# Mutating a nanobody against a MerR family regulator

A glutamate sits on a helix of this target, a MerR family transcriptional regulator from Sphingobacteriales. In the starting nanobody complex, its carboxylate met a lysine and tyrosines from the binder, beside a patch of aromatic and aliphatic target residues.

Target sequence: MKTEHVITVHDFCIYNDVEYAFIDHLQEAGIIEVTIINETTCIPVPEIQKIERLARLHTQLEVNTPGILVIDGLLDKVDNMRQEIAELRTRLRLYEDR

Starting nanobody: QVQLVESGGGLVQAGGSLRLSCAASGYTDSILSYGWYRQAPGKERELVAGILVKYGATYYADSVKGRFTISRDNAKNTVYLQMNSLKPEDTAVYYCAASESYTLDRAYWGQGTQVTVSS

That glutamate is the target's E52. Numbering runs sequentially along each chain and follows no antibody scheme. Every structure and binding outcome here was computed, and none was measured in an assay. A script chose the mutations, making each variant from the best design so far, called the template.

## Y55K

The binder's Y55, in CDR2, lay against target I7, F12, Y15, I48 and E52 and hydrogen-bonded to N16 and E52. Carrying Y55K, the nanobody was predicted to be a far weaker binder than the template. No reliable pose emerged. Lysine could in principle pair with E52, but its thin chain probably could not replace a ring among so many nonpolar neighbors.

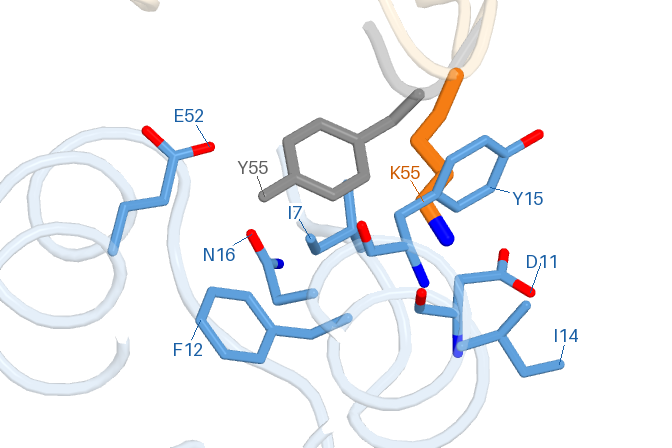
Y55K laid onto the template's pose, with the old side chain gray, the new one orange, and target residues including F12, Y15 and E52 blue. Dashes in these pictures mark polar contacts in a single prediction; the text follows the consensus of the predictions, so the two can differ.

## Y102K

In CDR3, Y102K replaced a tyrosine that rested on target I48, Q49 and E52 and hydrogen-bonded to E52. The computed verdict was greatly weakened binding. The variant could not be placed with confidence, and a positive charge near E52 seemed a poor trade for the ring and its hydroxyl.

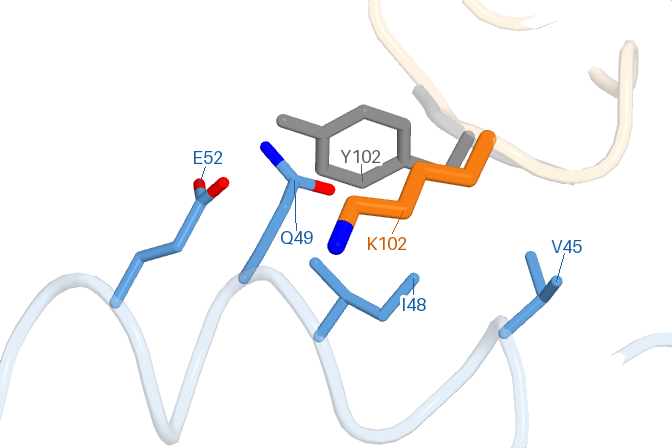
Y102K laid onto the template's pose beside target V45, I48, Q49 and E52.

## Y102V

Y102V put a small hydrophobic residue where the same tyrosine had met target I48, Q49 and E52. For this binder, modelled association was strongly disfavored relative to the template. Again there was no dependable pose. Hydrophobicity alone was apparently insufficient, since valine lacks tyrosine's reach, flat face and hydroxyl.

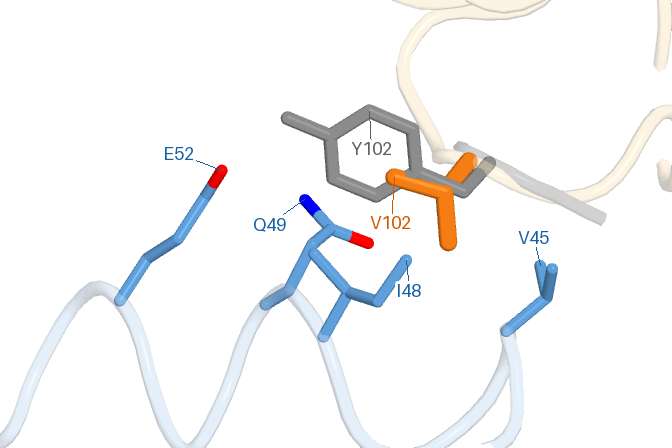
Y102V overlaid on the template's pose, with target V45, I48, Q49 and E52.

## Y55E

Y55E swapped the ring lying against target I7, F12 and Y15 for an acid. Predicted affinity stood far below that of the template. No trustworthy pose was found. A carboxylate here would probably be costly to bury and would be repelled by target E52.

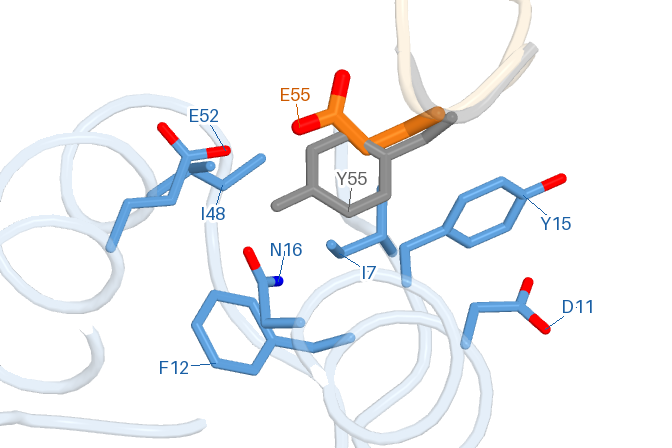
Y55E laid onto the template's pose near target F12, Y15, N16 and E52.

## Y55R

Y55R offered a flat, positively charged group in place of the tyrosine that bonded to target N16 and E52. Our calculations indicated that it strongly disfavored complex formation. The binding geometry was left uncertain. Arginine can stack and donate hydrogen bonds, but its length and charge may suit this largely nonpolar spot poorly.

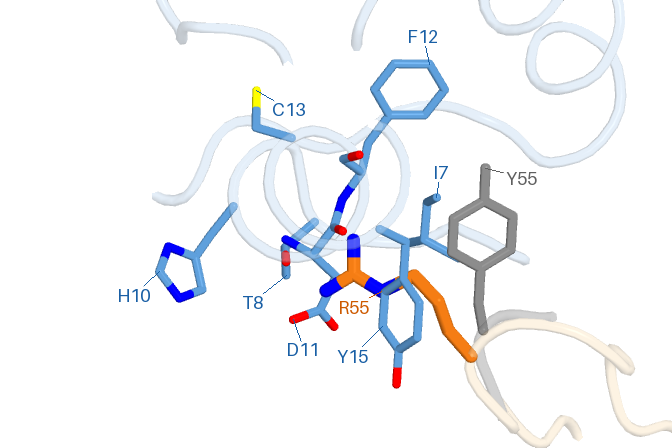
Y55R overlaid on the template's pose near target I7, D11, F12 and Y15.

## K54I

K54I changed the neighboring CDR2 lysine, which leaned on target Y15, hydrogen-bonded to N16 and formed a salt bridge with E52. With isoleucine there, the nanobody was expected to bind far more weakly than the template. It had no convincing pose. Isoleucine can make neither polar interaction, which suggested that the lysine's charged tip mattered.

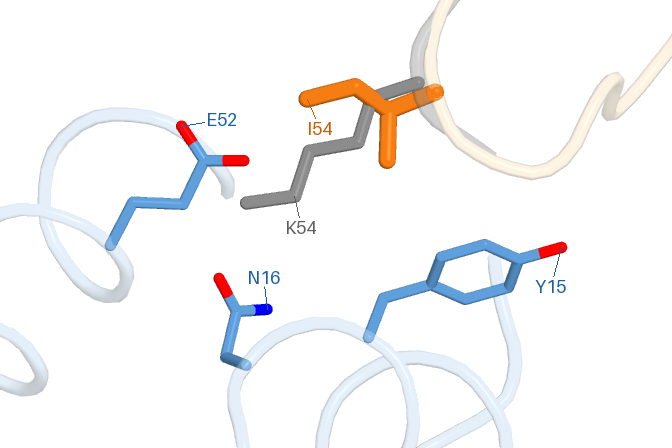
K54I laid onto the template's pose beside target Y15, N16 and E52.

## Y55F

Y55F kept the ring that met target F12 and Y15, removing only the hydroxyl that bonded to N16 and E52. The prediction was for much weaker binding than the template's. Even this small change left no reliable pose, implying that the hydroxyl's hydrogen bonds were central to the tyrosine's role.

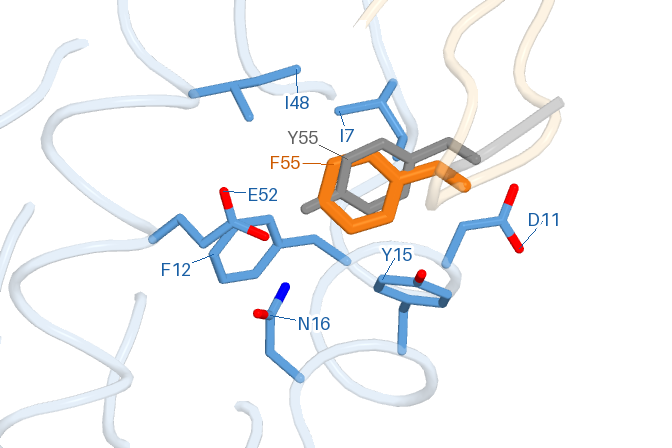
Y55F with target residues including F12, Y15, N16 and E52.

## L52F

L52F enlarged a CDR2 leucine that only grazed target I7, V45 and I48. For this variant, predicted association was disfavored relative to the template. The phenylalanine did settle against I7 and V45, but the binder's T103 lost contact with target P46. The larger ring may have shifted the nanobody, gaining local contact at the expense of CDR3.

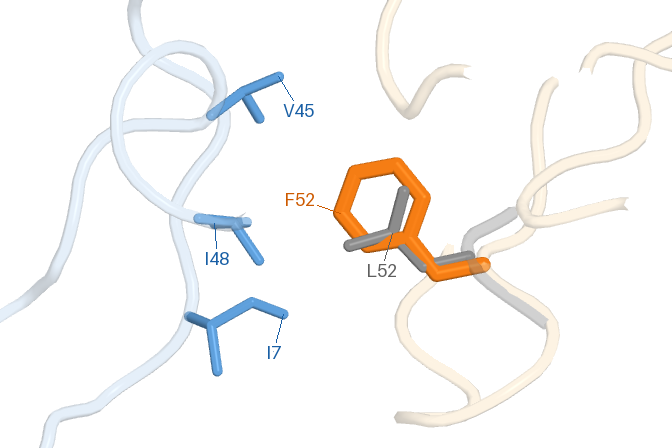
L52F beside target I7, V45 and I48.

## T103W

T103W placed a tryptophan in CDR3, where threonine had rested on target P46. Computed affinity stood about level with that of the template. The indole kept P46 and reached target M1, H5 and V45, while the binder's Y59 gained a hydrogen bond to the backbone of target V6. The added contacts brought no clear benefit, and the mutation was not kept.

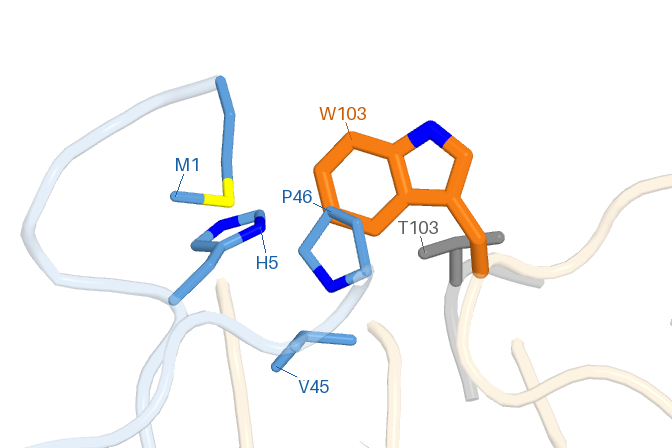
T103W with target M1, H5, V45 and P46.

## Y55Q

Y55Q substituted a neutral amide for the tyrosine that sat against target F12 and Y15 and bonded to N16 and E52. Our calculations showed complex formation to be heavily disfavored. No pose could be trusted. Taken with the other replacements here, this suggested that the site needed the ring and hydroxyl together.

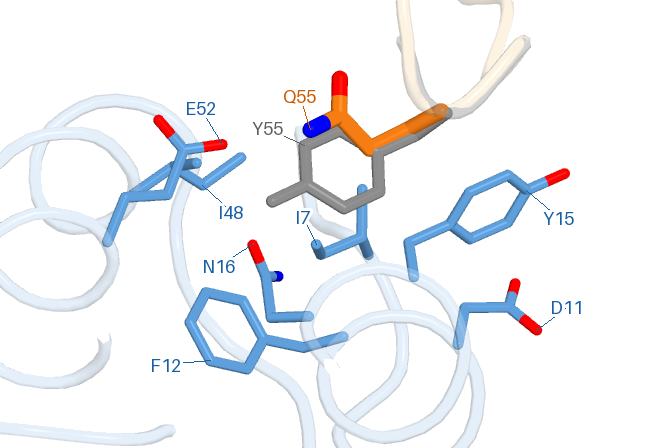
Y55Q laid onto the template's pose near target F12, Y15, N16 and E52.

## L104F

L104F altered a CDR3 leucine that had no consistent contact with the target. Carrying it, the nanobody was predicted to be a stronger binder, and this variant became the template. The new ring only brushed target H5, and the binder's Y59 gained a hydrogen bond to the backbone of target V6. That bond had also appeared with T103W, without a gain, so the contacts did not fully explain the improvement.

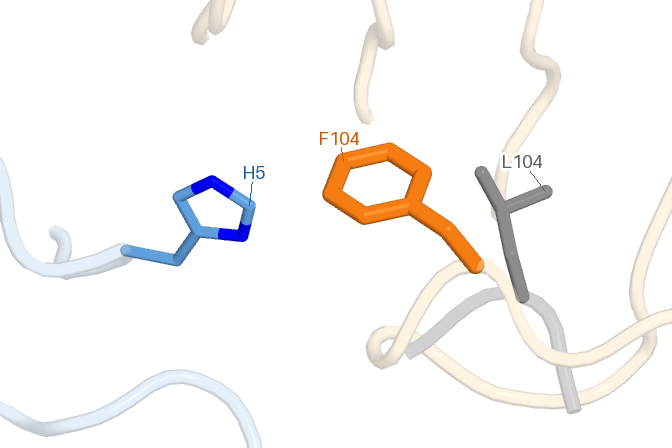
L104F beside target H5.

## Y59M

In the L104F template, Y59 of CDR2 lay against target H5 and V45 and bonded to the backbone of V6. For Y59M, the computed verdict was sharply weakened binding. Methionine retained only the H5 contact. Its flexible, nonpolar chain probably could not stand in for a rigid ring with a hydrogen-bonding tip.

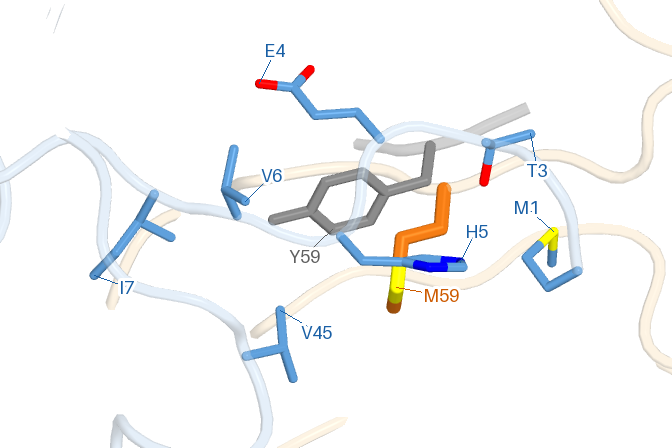
Y59M with target residues including H5, V6 and V45.

## Y59Q

Y59Q tried a polar side chain in place of the tyrosine that met target H5, V6 and V45. Modelled association was disfavored relative to the template. Glutamine touched and hydrogen-bonded to H5 but lost V45 and the V6 bond. Elsewhere, binder L52 reached target H5 and binder Y102 reached target V45. The new hydrogen bond may explain why the setback was milder than with methionine.

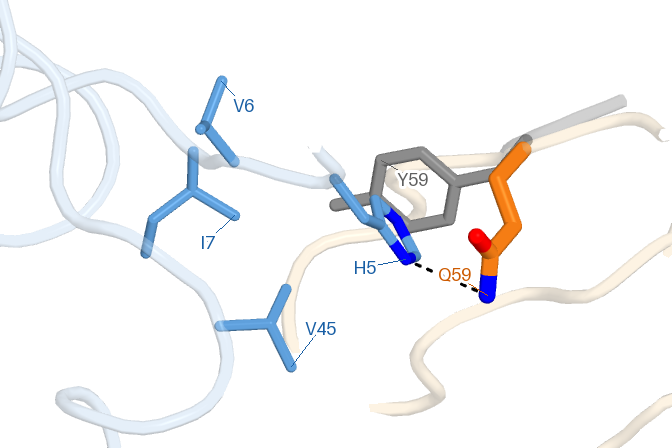
Y59Q beside target H5, V6, I7 and V45.

## Y59L

Y59L presented a branched hydrophobic residue to the same target H5, V6 and V45. Predicted affinity fell far below the template's. Leucine held only H5, although binder L47, L52 and Y102 picked up target M1, H5 and V45, respectively. Every replacement for Y59 had lost its V45 contact and V6 hydrogen bond, a likely shared cause that contacts elsewhere did not offset.

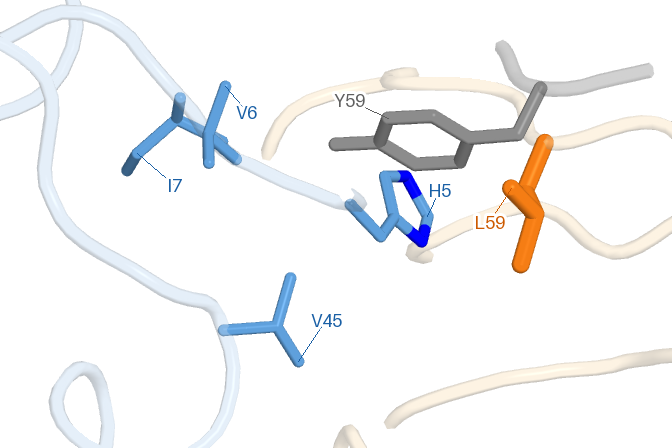
Y59L with target H5, V6, I7 and V45.

## S33I

S33I replaced a CDR1 serine that made no lasting contact with the target. Our calculations indicated that it favored complex formation, and it joined L104F in the template. The isoleucine lay against target M1, as binder L52 and Y59 now did too. L52 also gained target V45, while binder L32 let go of target Q49. A hydrophobic cluster around the target's N-terminal methionine plausibly outweighed that loss.

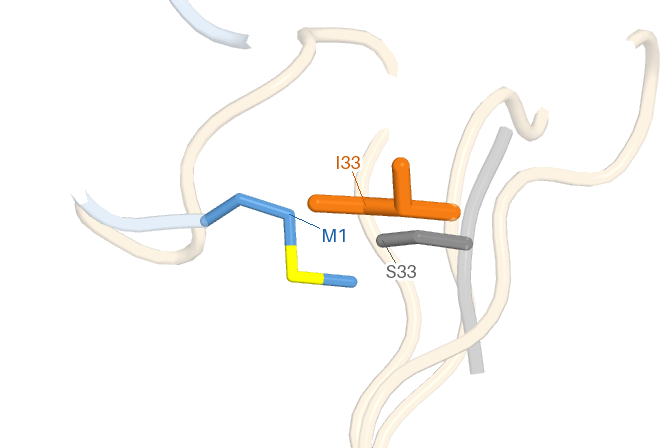
S33I beside target M1.

## Y34F

Y34F removed the hydroxyl from the next CDR1 residue, which only skimmed target M1. Carrying it, the nanobody was expected to bind about as well as the template. Phenylalanine made the same glancing contact, so this hydroxyl, unlike that of binder Y55, seemed dispensable. The template kept its tyrosine.

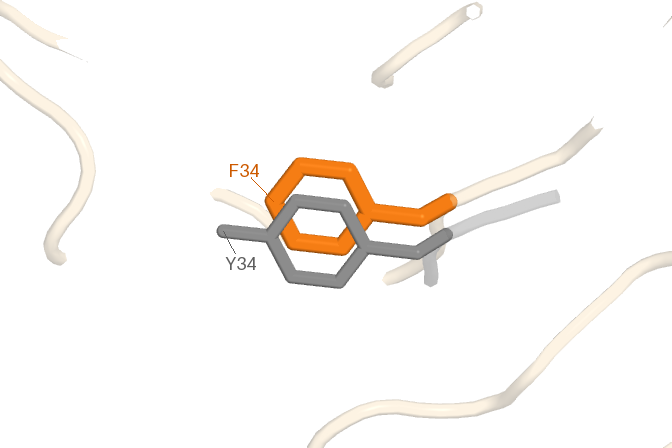
Y34F, with no target residue close enough to be drawn.

## T103L

T103L exchanged the CDR3 threonine on target P46 for leucine. Binding was predicted to be greatly weakened relative to the template. Leucine still met P46, but binder L52 lost target M1. Bulk alone was an unlikely cause, because tryptophan had been tolerated here, albeit in an earlier template. The contacts left the size of the drop unexplained.

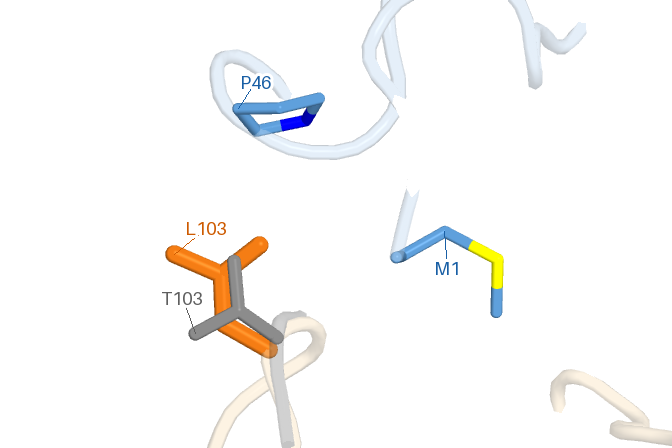
T103L with target M1 and P46.

## I33Y

I33Y put an aromatic ring where the binder's isoleucine had rested on target M1. For this variant, computed association was strongly disfavored relative to the template. Tyrosine left M1 and only grazed target H5 and V45. Binder L52 and Y59 also lost M1, and binder Y102 lost a backbone-to-backbone hydrogen bond with it. The ring probably crowded the methionine out of its cluster.

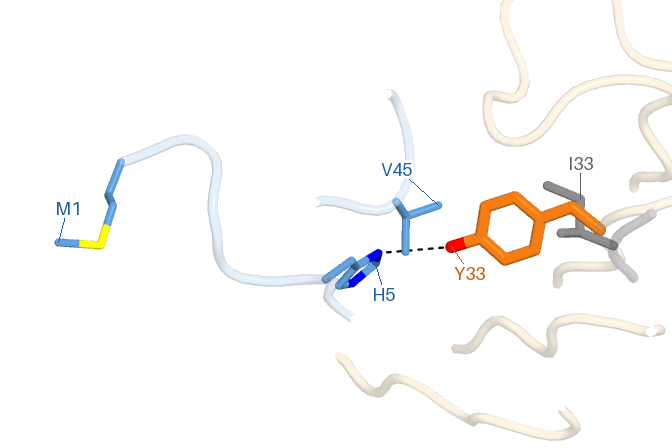
I33Y beside target M1, H5 and V45.

## The design with S33I and L104F

The best design overall carried S33I and L104F. It was predicted to bind far better than the starting nanobody, with a confidently modelled interface.

Final nanobody: QVQLVESGGGLVQAGGSLRLSCAASGYTDSILIYGWYRQAPGKERELVAGILVKYGATYYADSVKGRFTISRDNAKNTVYLQMNSLKPEDTAVYYCAASESYTFDRAYWGQGTQVTVSS

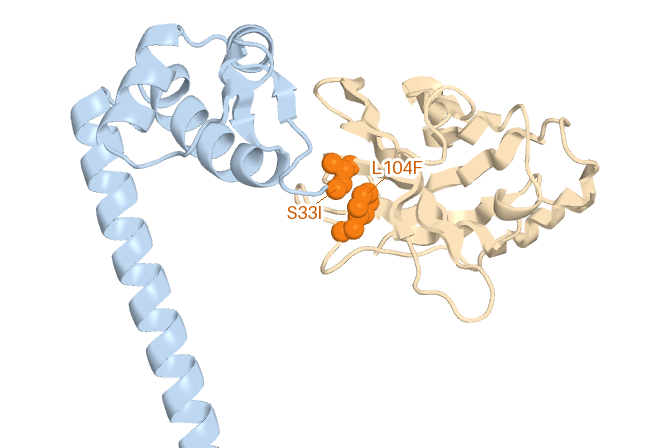
The whole final complex, with the target pale blue, the binder pale orange and the side chains from S33I and L104F as orange spheres.

## What this target wants from a binder

The predictions favored a polar anchor on target E52, surrounded by aromatic packing. On the binder, that meant lysine at 54 for the salt bridge, tyrosine at 55 to cover target I7, F12, Y15 and I48 while bonding to N16 and E52, and tyrosine at 102 to lie along target I48 and Q49 while also bonding to E52. Tyrosine was preferred at binder position 59 as well, where it met target H5 and V45 and bonded to the strand backbone at V6.

They also favored a fitted hydrophobic surround for target M1, supplied in the final model by binder I33, L52, Y59 and F104. Both gains came from placing larger nonpolar side chains at positions that had lacked steady target contact.

The changes to avoid, by these predictions, were replacing the binder's K54, Y55, Y59 or Y102, even as conservatively as Y55F, and introducing tyrosine at 33, phenylalanine at 52 or leucine at 103. Threonine at 103 was enough against target P46, and the wider contact of tryptophan brought no clear predicted gain.